Q: The target is a tetratricopeptide repeat protein from Bacteroidota: MKLTLFLISICVLISCNSSEKKKNTNEKPVQAMISSPDYEAISLLGDTLYSQPPATTVVAKYTEKKEAFDKDPSVENYIWYGRFKAYLGKYNEAIDIYTKAIESFPNDARLYRHRGHRYISIRKFNKAITDLNKAAELIEGTENRVEPDGMPNAMNIPVSTLHGNIYYHLGLAHYLNQDMEAALAAYKKCLETSNNPDNMVSSTHWIYMILRRLGREEEAKSYLKPITADLKVIENSAYHKACLFYKGELQLSDINSEEEKDSSSNAALNYAIGNWLYYTGEPTRARVIFEDMVARDDWAAFGHIAAESDLKHNY

The starting design is a 63-residue minibinder: GVDLSKFSKSQLIVLLAHNSTDEQFDYVMEIANSDDENAEQKAMDQILEYLEEYYDRKEAEAQ

Predicted complex (target, then binder):
Amino acid sequence: MKLTLFLISICVLISCNSSEKKKNTNEKPVQAMISSPDYEAISLLGDTLYSQPPATTVVAKYTEKKEAFDKDPSVENYIWYGRFKAYLGKYNEAIDIYTKAIESFPNDARLYRHRGHRYISIRKFNKAITDLNKAAELIEGTENRVEPDGMPNAMNIPVSTLHGNIYYHLGLAHYLNQDMEAALAAYKKCLETSNNPDNMVSSTHWIYMILRRLGREEEAKSYLKPITADLKVIENSAYHKACLFYKGELQLSDINSEEEKDSSSNAALNYAIGNWLYYTGEPTRARVIFEDMVARDDWAAFGHIAAESDLKHNY
Amino acid sequence: GVDLSKFSKSQLIVLLAHNSTDEQFDYVMEIANSDDENAEQKAMDQILEYLEEYYDRKEAEAQ
Repeated sequence: MKLTLFLISICVLISCNSSEKKKNTNEKPVQAMISSPDYEAISLLGDTLYSQPPATTVVAKYTEKKEAFDKDPSVENYIWYGRFKAYLGKYNEAIDIYTKAIESFPNDARLYRHRGHRYISIRKFNKAITDLNKAAELIEGTENRVEPDGMPNAMNIPVSTLHGNIYYHLGLAHYLNQDMEAALAAYKKCLETSNNPDNMVSSTHWIYMILRRLGREEEAKSYLKPITADLKVIENSAYHKACLFYKGELQLSDINSEEEKDSSSNAALNYAIGNWLYYTGEPTRARVIFEDMVARDDWAAFGHIAAESDLKHNY
Repeated sequence: GVDLSKFSKSQLIVLLAHNSTDEQFDYVMEIANSDDENAEQKAMDQILEYLEEYYDRKEAEAQ
């Protein structure tokens, strides 16, 4: 059903199949390559993935964090330097920063948690799992804490926590590896760390999808019971809407993923709908949605990567 | 009922995928894959027609 991607992507794939190669060939002289590729990753489908130009505000904040690091290479400044390097779209460089930090601070779970996230971004899921398991070991017996936002939400209220983020990304890495049982175990731990509606809806969304992939529909439904329309979510409106859709309390026409404030939220809703079609017996229609998703330039968004993984492994 | 003008092309395809019969969906795909130079626009017009019928019917059923 490649023709659906044709419909969604302006129908240029067939006539411009050699022109899709043009993007890769026009940008870089292969013969002149020294030692560093100018791309960040190769997708699971074999596409070359490039950084997008960063916003001017991101560049400014990166410069501030780099200067702080140059003055004082504390673990805190390593973390912020690496985080803003990644926001520039330089995921491999961010990984190198965290790797160097680990040489000096091998017992700080945050370094493994942030490096694990960027291994996911560049499609190195097994390396992500190794790092996130190490982070999980290091937090054992410790008190959970709020993890400061790199890019604050509109209310400037951070909702995520260190323990929650470790299990969230561990579950994600397993899901993207198509290991649904391991993903479920991690997201159940993620839900146990929840202390606000945002964490509850995001954990529940992933648990629901995983249980449906495993054929455990009644158990999946039971997790939705606490998710109500009146929950006060700050960041995770996309996951909240997805859960309400799963419950039959929100119609698809009430959801416009293009109205979400960022590409991550947009991709999360599109993946939720495509995945719903997949496990409810419409894999050909799901494929149409997944193919449209992977044609977009938001290749670091978790929903994009999930659609990419499903296309690679399940079709 | 539903104001379809607020949705992008991609979202209209998602709505069709969720709310169409197999015959409707296959027909849209047939139009999209035709040799017609206007195939994309004709497919989108057909999507809008099917979705308008679907939501009009759902509104009538809710009466």

How does it sit on the target?

A: The binder's first helix rests Val14, Leu15, Ala17 and His18 on a hydrophobic patch formed by target Phe245, Leu252, Ile273, Trp276 and Ile289. Binder Ala17, Ser20 and Thr21 hydrogen-bond to target Arg285, while in the binder's second helix Asp22 forms a salt bridge with that arginine and Phe25 lies against it. Every structure and effect on binding described here is computed, not measured.

Q: Is the binder mutant p.Val14Leu/p.Phe25Ile predicted to improve on the start, our first reference?

A: No, it is a large step backward. Val14 originally touches target Leu252, Ile273 and Ile289, and Phe25 touches target Arg285 and Val288. The mutant cannot be placed reliably, and neither mutation can be blamed alone.

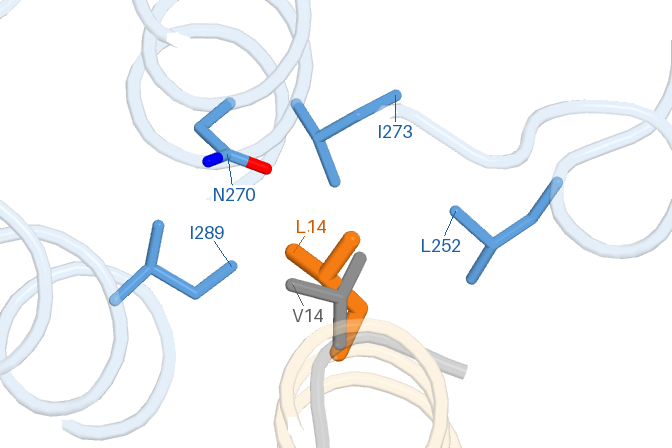
Close-up of p.Val14Leu, with the old side chain gray, the new one orange, and target residues including Leu252, Ile273 and Ile289 blue. Only one of the repeated predictions is pictured each time, with dashes for its possible hydrogen bonds; the text follows the consensus of the predictions, so the two can differ.

Q: What does p.Ala17Ser do to the modelled strength of the complex?

A: It weakens it greatly. Ala17 sits against target Ile289 and hydrogen-bonds through its backbone to target Arg285. Serine yields no dependable binding arrangement, perhaps because a hydroxyl is costly to bury there.

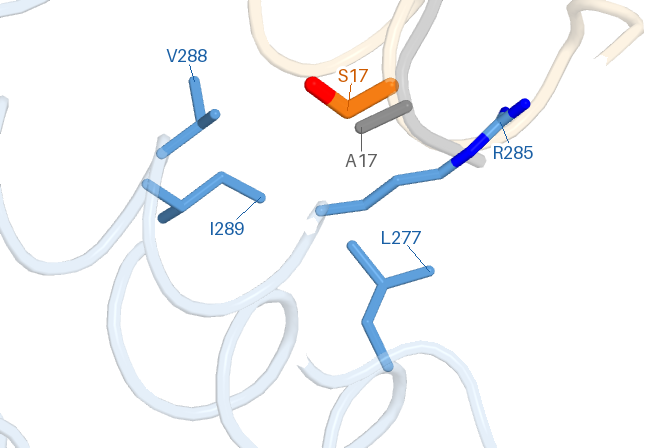
The p.Ala17Ser site with target Leu277, Arg285, Val288 and Ile289.

Q: Is p.Ala17Glu/p.Glu40Phe expected to increase affinity?

A: No, a large decrease is expected. In the reference, Ala17 meets target Ile289, and Glu40, in the third helix, meets target Ile10. The new contacts are uncertain. Glutamate may be too large and charged for alanine's place, though the phenylalanine could also contribute.

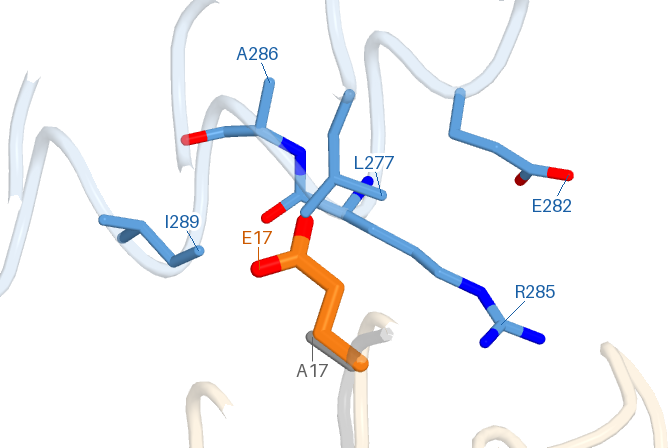
The p.Ala17Glu mutation overlaid on the reference pose, with target Glu282, Arg285 and Ile289.

Q: Do the predictions put p.Leu15Met ahead of the reference?

A: Yes, and it becomes the new reference. Both side chains touch target Leu252, while binder Ser8 loses its contact with target Glu258. Flexible methionine may fit the surface better, but the contacts alone do not explain the gain.

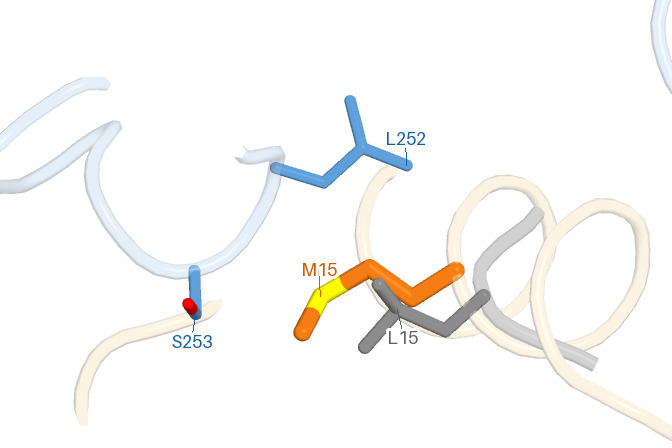
The p.Leu15Met site with target Leu252 and Ser253.

Q: How does p.Ser8Asp/p.Phe25Tyr affect the predicted strength of the complex?

A: It weakens it sharply. Ser8, in the loop before the first helix, grazes target Glu259, and Phe25 lies on target Arg285 and Val288. No trustworthy placement emerges for the mutant. Repulsion between acids or a poorly accommodated tyrosine hydroxyl could be responsible.

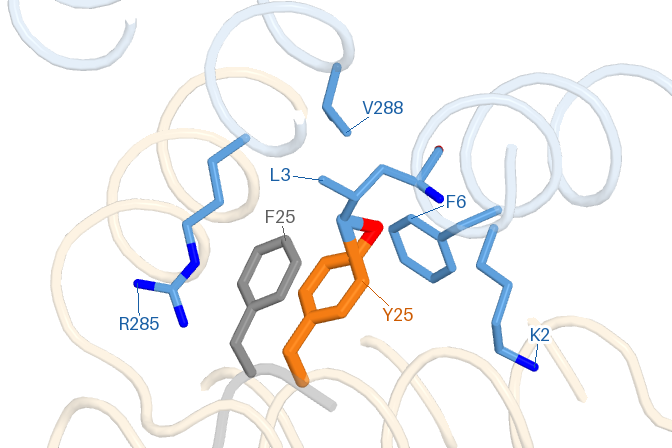
The p.Phe25Tyr site with target Phe6, Arg285 and Val288.

Q: Should we expect higher affinity from p.Val14Ala?

A: No, much lower. Valine touches target Ile273 and Ile289, whereas alanine reaches only Ile289. The binder shifts: its Phe7 gains target Asn256, but its Ala17 and His18 lose target Ile289 and Phe245, respectively. Valine's bulk probably helps seat the helix.

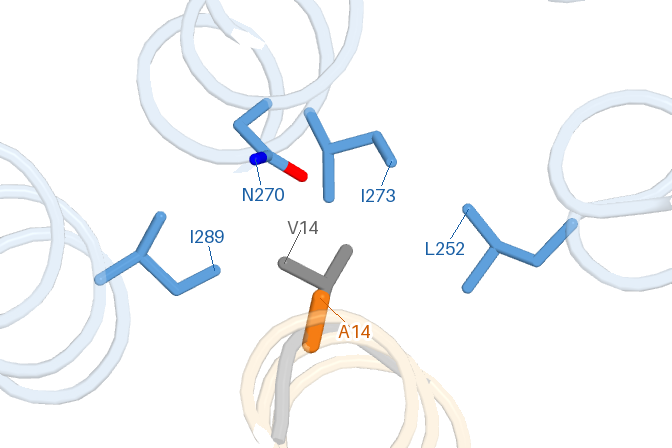
The p.Val14Ala site with target Leu252, Ile273 and Ile289.

Q: Is p.Ala32Ile a predicted improvement?

A: No, a step backward. Ala32, in the second helix, only brushes target Phe6, Leu7 and Ile10. Isoleucine presses against target Lys2, Leu3 and Phe6, and the binder shifts, making further contacts with target Phe6 and Ile10. The added packing apparently fails to make up for the altered seating.

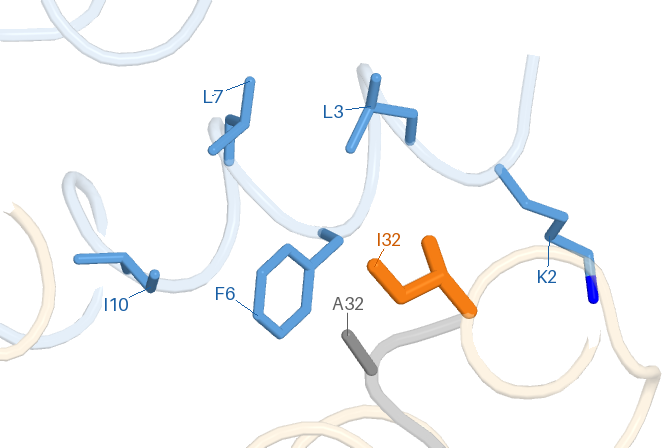
The p.Ala32Ile site with target Lys2, Leu3, Phe6 and Ile10.

Q: What does p.Ser10Thr/p.Asn33Asp do to computed binding strength?

A: It lowers it greatly. In the first helix, threonine keeps serine's hydrogen bonds to target Asp292 and Arg296 and adds packing against Asp292. In the second, Asn33 skims target Phe6, whereas aspartate hydrogen-bonds to target Lys2. These contacts leave the loss unexplained.

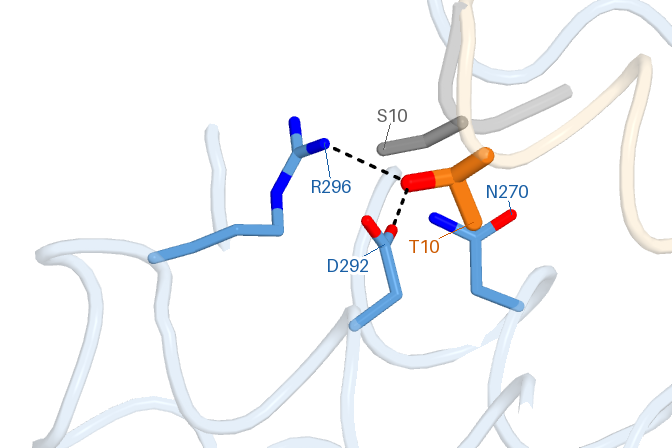
The p.Ser10Thr site with target Asn270, Asp292 and Arg296.

Q: Is p.Phe25Glu expected to raise affinity?

A: No, a steep drop is expected. The ring covers target Arg285 and Val288, and with glutamate the binder has no reliable position. Despite the nearby positive charge, this spot seems to need hydrophobic packing more than another acid.

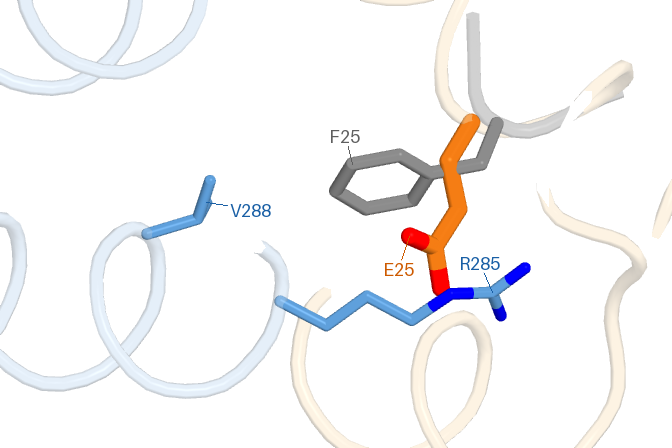
The p.Phe25Glu mutation overlaid on the reference pose, with target Arg285 and Val288.

Q: Is p.Lys9Val/p.Val14Leu predicted to beat the reference?

A: No, it falls far behind. Lys9, in the first helix, has no lasting contact, and valine there just grazes target Ile10. Leu14 keeps the contacts with target Ile273 and Ile289, while binder Phe7 gains target Asn256 and binder Phe25 loses target Val288. Both mutants containing Leu14 fare badly, hinting at a poor fit, but neither isolates it.

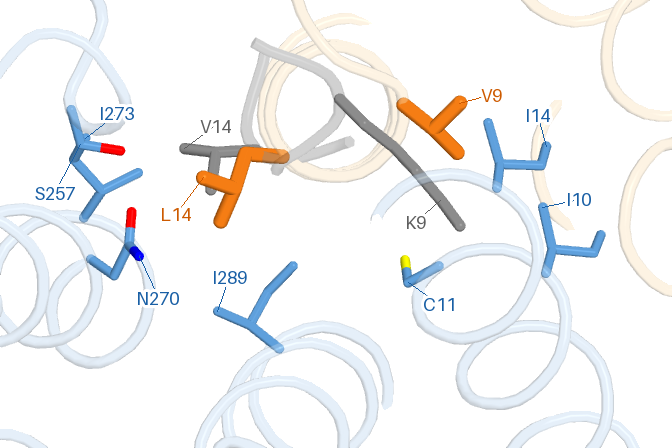
The p.Lys9Val/p.Val14Leu sites with target Ile10, Ile273 and Ile289.

Q: How does p.Lys9Asp/p.Leu16Phe change the modelled strength of the complex?

A: It strengthens it greatly, and both mutations join Met15 in the reference. Position 9 still has no steady partner, and Phe16, like leucine, only skims target Arg285. Elsewhere, binder Phe7, Ile13 and Phe25 gain target Asn256, Asp292 and Thr284, respectively, while binder Ser10 loses its hydrogen bond to target Arg296. The benefit may be indirect and cannot be assigned to either mutation.

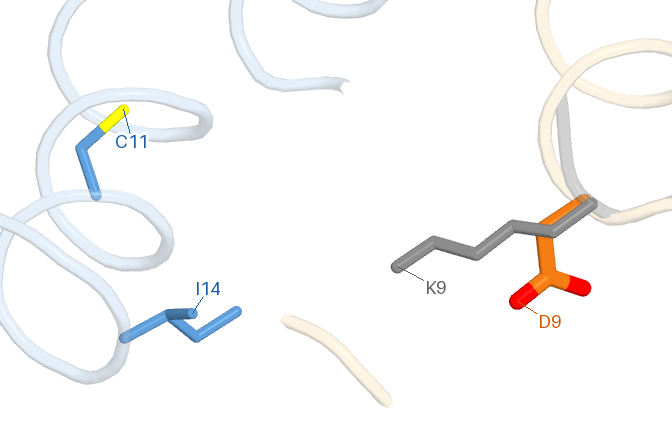
The p.Lys9Asp site with target Cys11 and Ile14.

Q: Is an affinity gain expected from p.Ser10Thr/p.Ala17Thr?

A: No, a large loss is. Thr10 turns serine's glancing contact with target Arg296 into a hydrogen bond, and Thr17 keeps alanine's contacts while adding packing against target Arg285. However, the binder shifts, and its Ile13, His18 and Phe25 lose target Asp292, Phe245 and Thr284, respectively. Either branched side chain might crowd the helix.

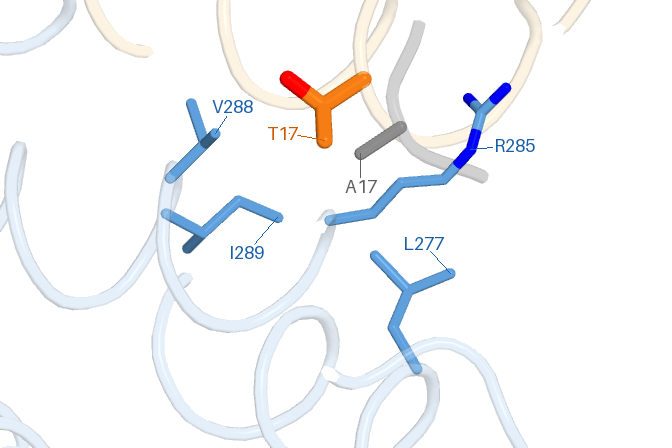
The p.Ala17Thr site with target Leu277, Arg285 and Ile289.

Q: Does p.Asn19Asp/p.Glu40Arg improve on the reference in the predictions?

A: Yes, and both mutations are carried forward. Asn19, in the first helix, has no stable contact, while aspartate brushes target Leu252. Glu40 lies against target Phe6, Ser9 and Ile10, whereas arginine meets target Ile14 and approaches the like charge of target Arg296. The contacts offer no clear reason for the gain.

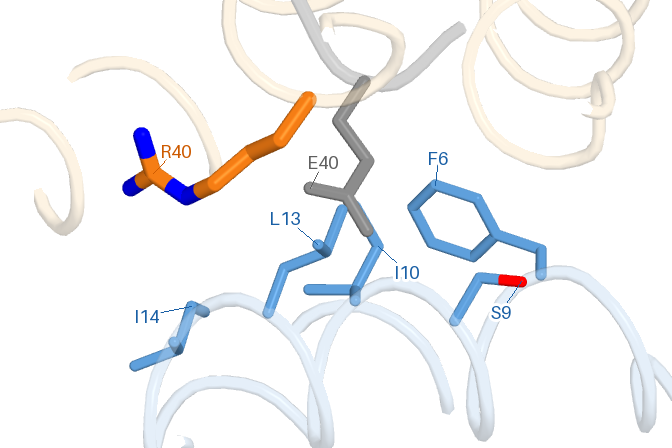
The p.Glu40Arg site with target Phe6, Ser9, Ile10 and Ile14.

Q: What does p.Ala17Thr/p.His18Ala do to predicted binding strength?

A: It reduces it greatly. Thr17 adds packing against target Arg285 and Val288, but where His18 spans target Phe245, Leu252 and Trp276, alanine retains only Leu252. Binder Gln11 gains a hydrogen bond to the backbone of target Asn256, while binder Ile13 and Phe25 lose target Asp292 and Thr284. Removing the ring, crowding position 17, or both could account for it.

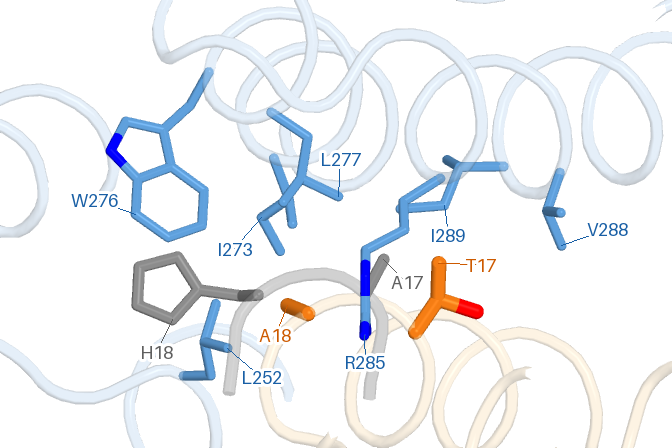
The p.Ala17Thr/p.His18Ala sites with target Leu252, Trp276, Arg285 and Ile289.

Q: Which design comes out best overall?

A: The one carrying p.Lys9Asp/p.Leu15Met/p.Leu16Phe/p.Asn19Asp/p.Glu40Arg, which has a confidently modelled interface and is predicted to bind far better than the start: GVDLSKFSDSQLIVMFAHDSTDEQFDYVMEIANSDDENARQKAMDQILEYLEEYYDRKEAEAQ

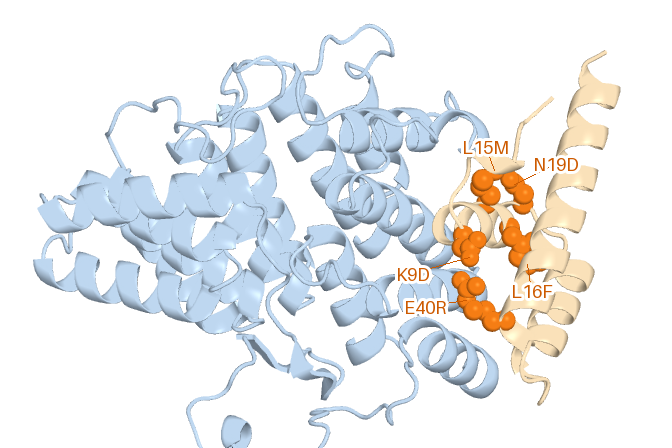
The final complex, with the target pale blue, the binder pale orange and the changed side chains as orange spheres.

Q: What does this target want from a binder?

A: The predictions favor a preserved core with changes around it. That means a compact, branched Val14 against target Ile273 and Ile289, a tiny, nonpolar Ala17 beside target Ile289, and a hydrophobic Phe25 over target Arg285 and Val288. The best design also keeps the His18 ring against target Phe245 and Trp276, Ser10 bonded to target Asp292, and Ser20, Thr21 and Asp22 making polar contacts with target Arg285.

Around that core, they favor flexible Met15 on target Leu252, plus the binder pairs Asp9 with Phe16 and Asp19 with Arg40, each supported only as a pair. They disfavor shrinking binder position 14, adding a hydroxyl at 17, an acid at 25 or isoleucine's bulk at 32. Binder Thr10, Leu14, Thr17 and Ala18 are also suspect, though seen only in combinations. Extra contacts alone do not ensure better predicted binding.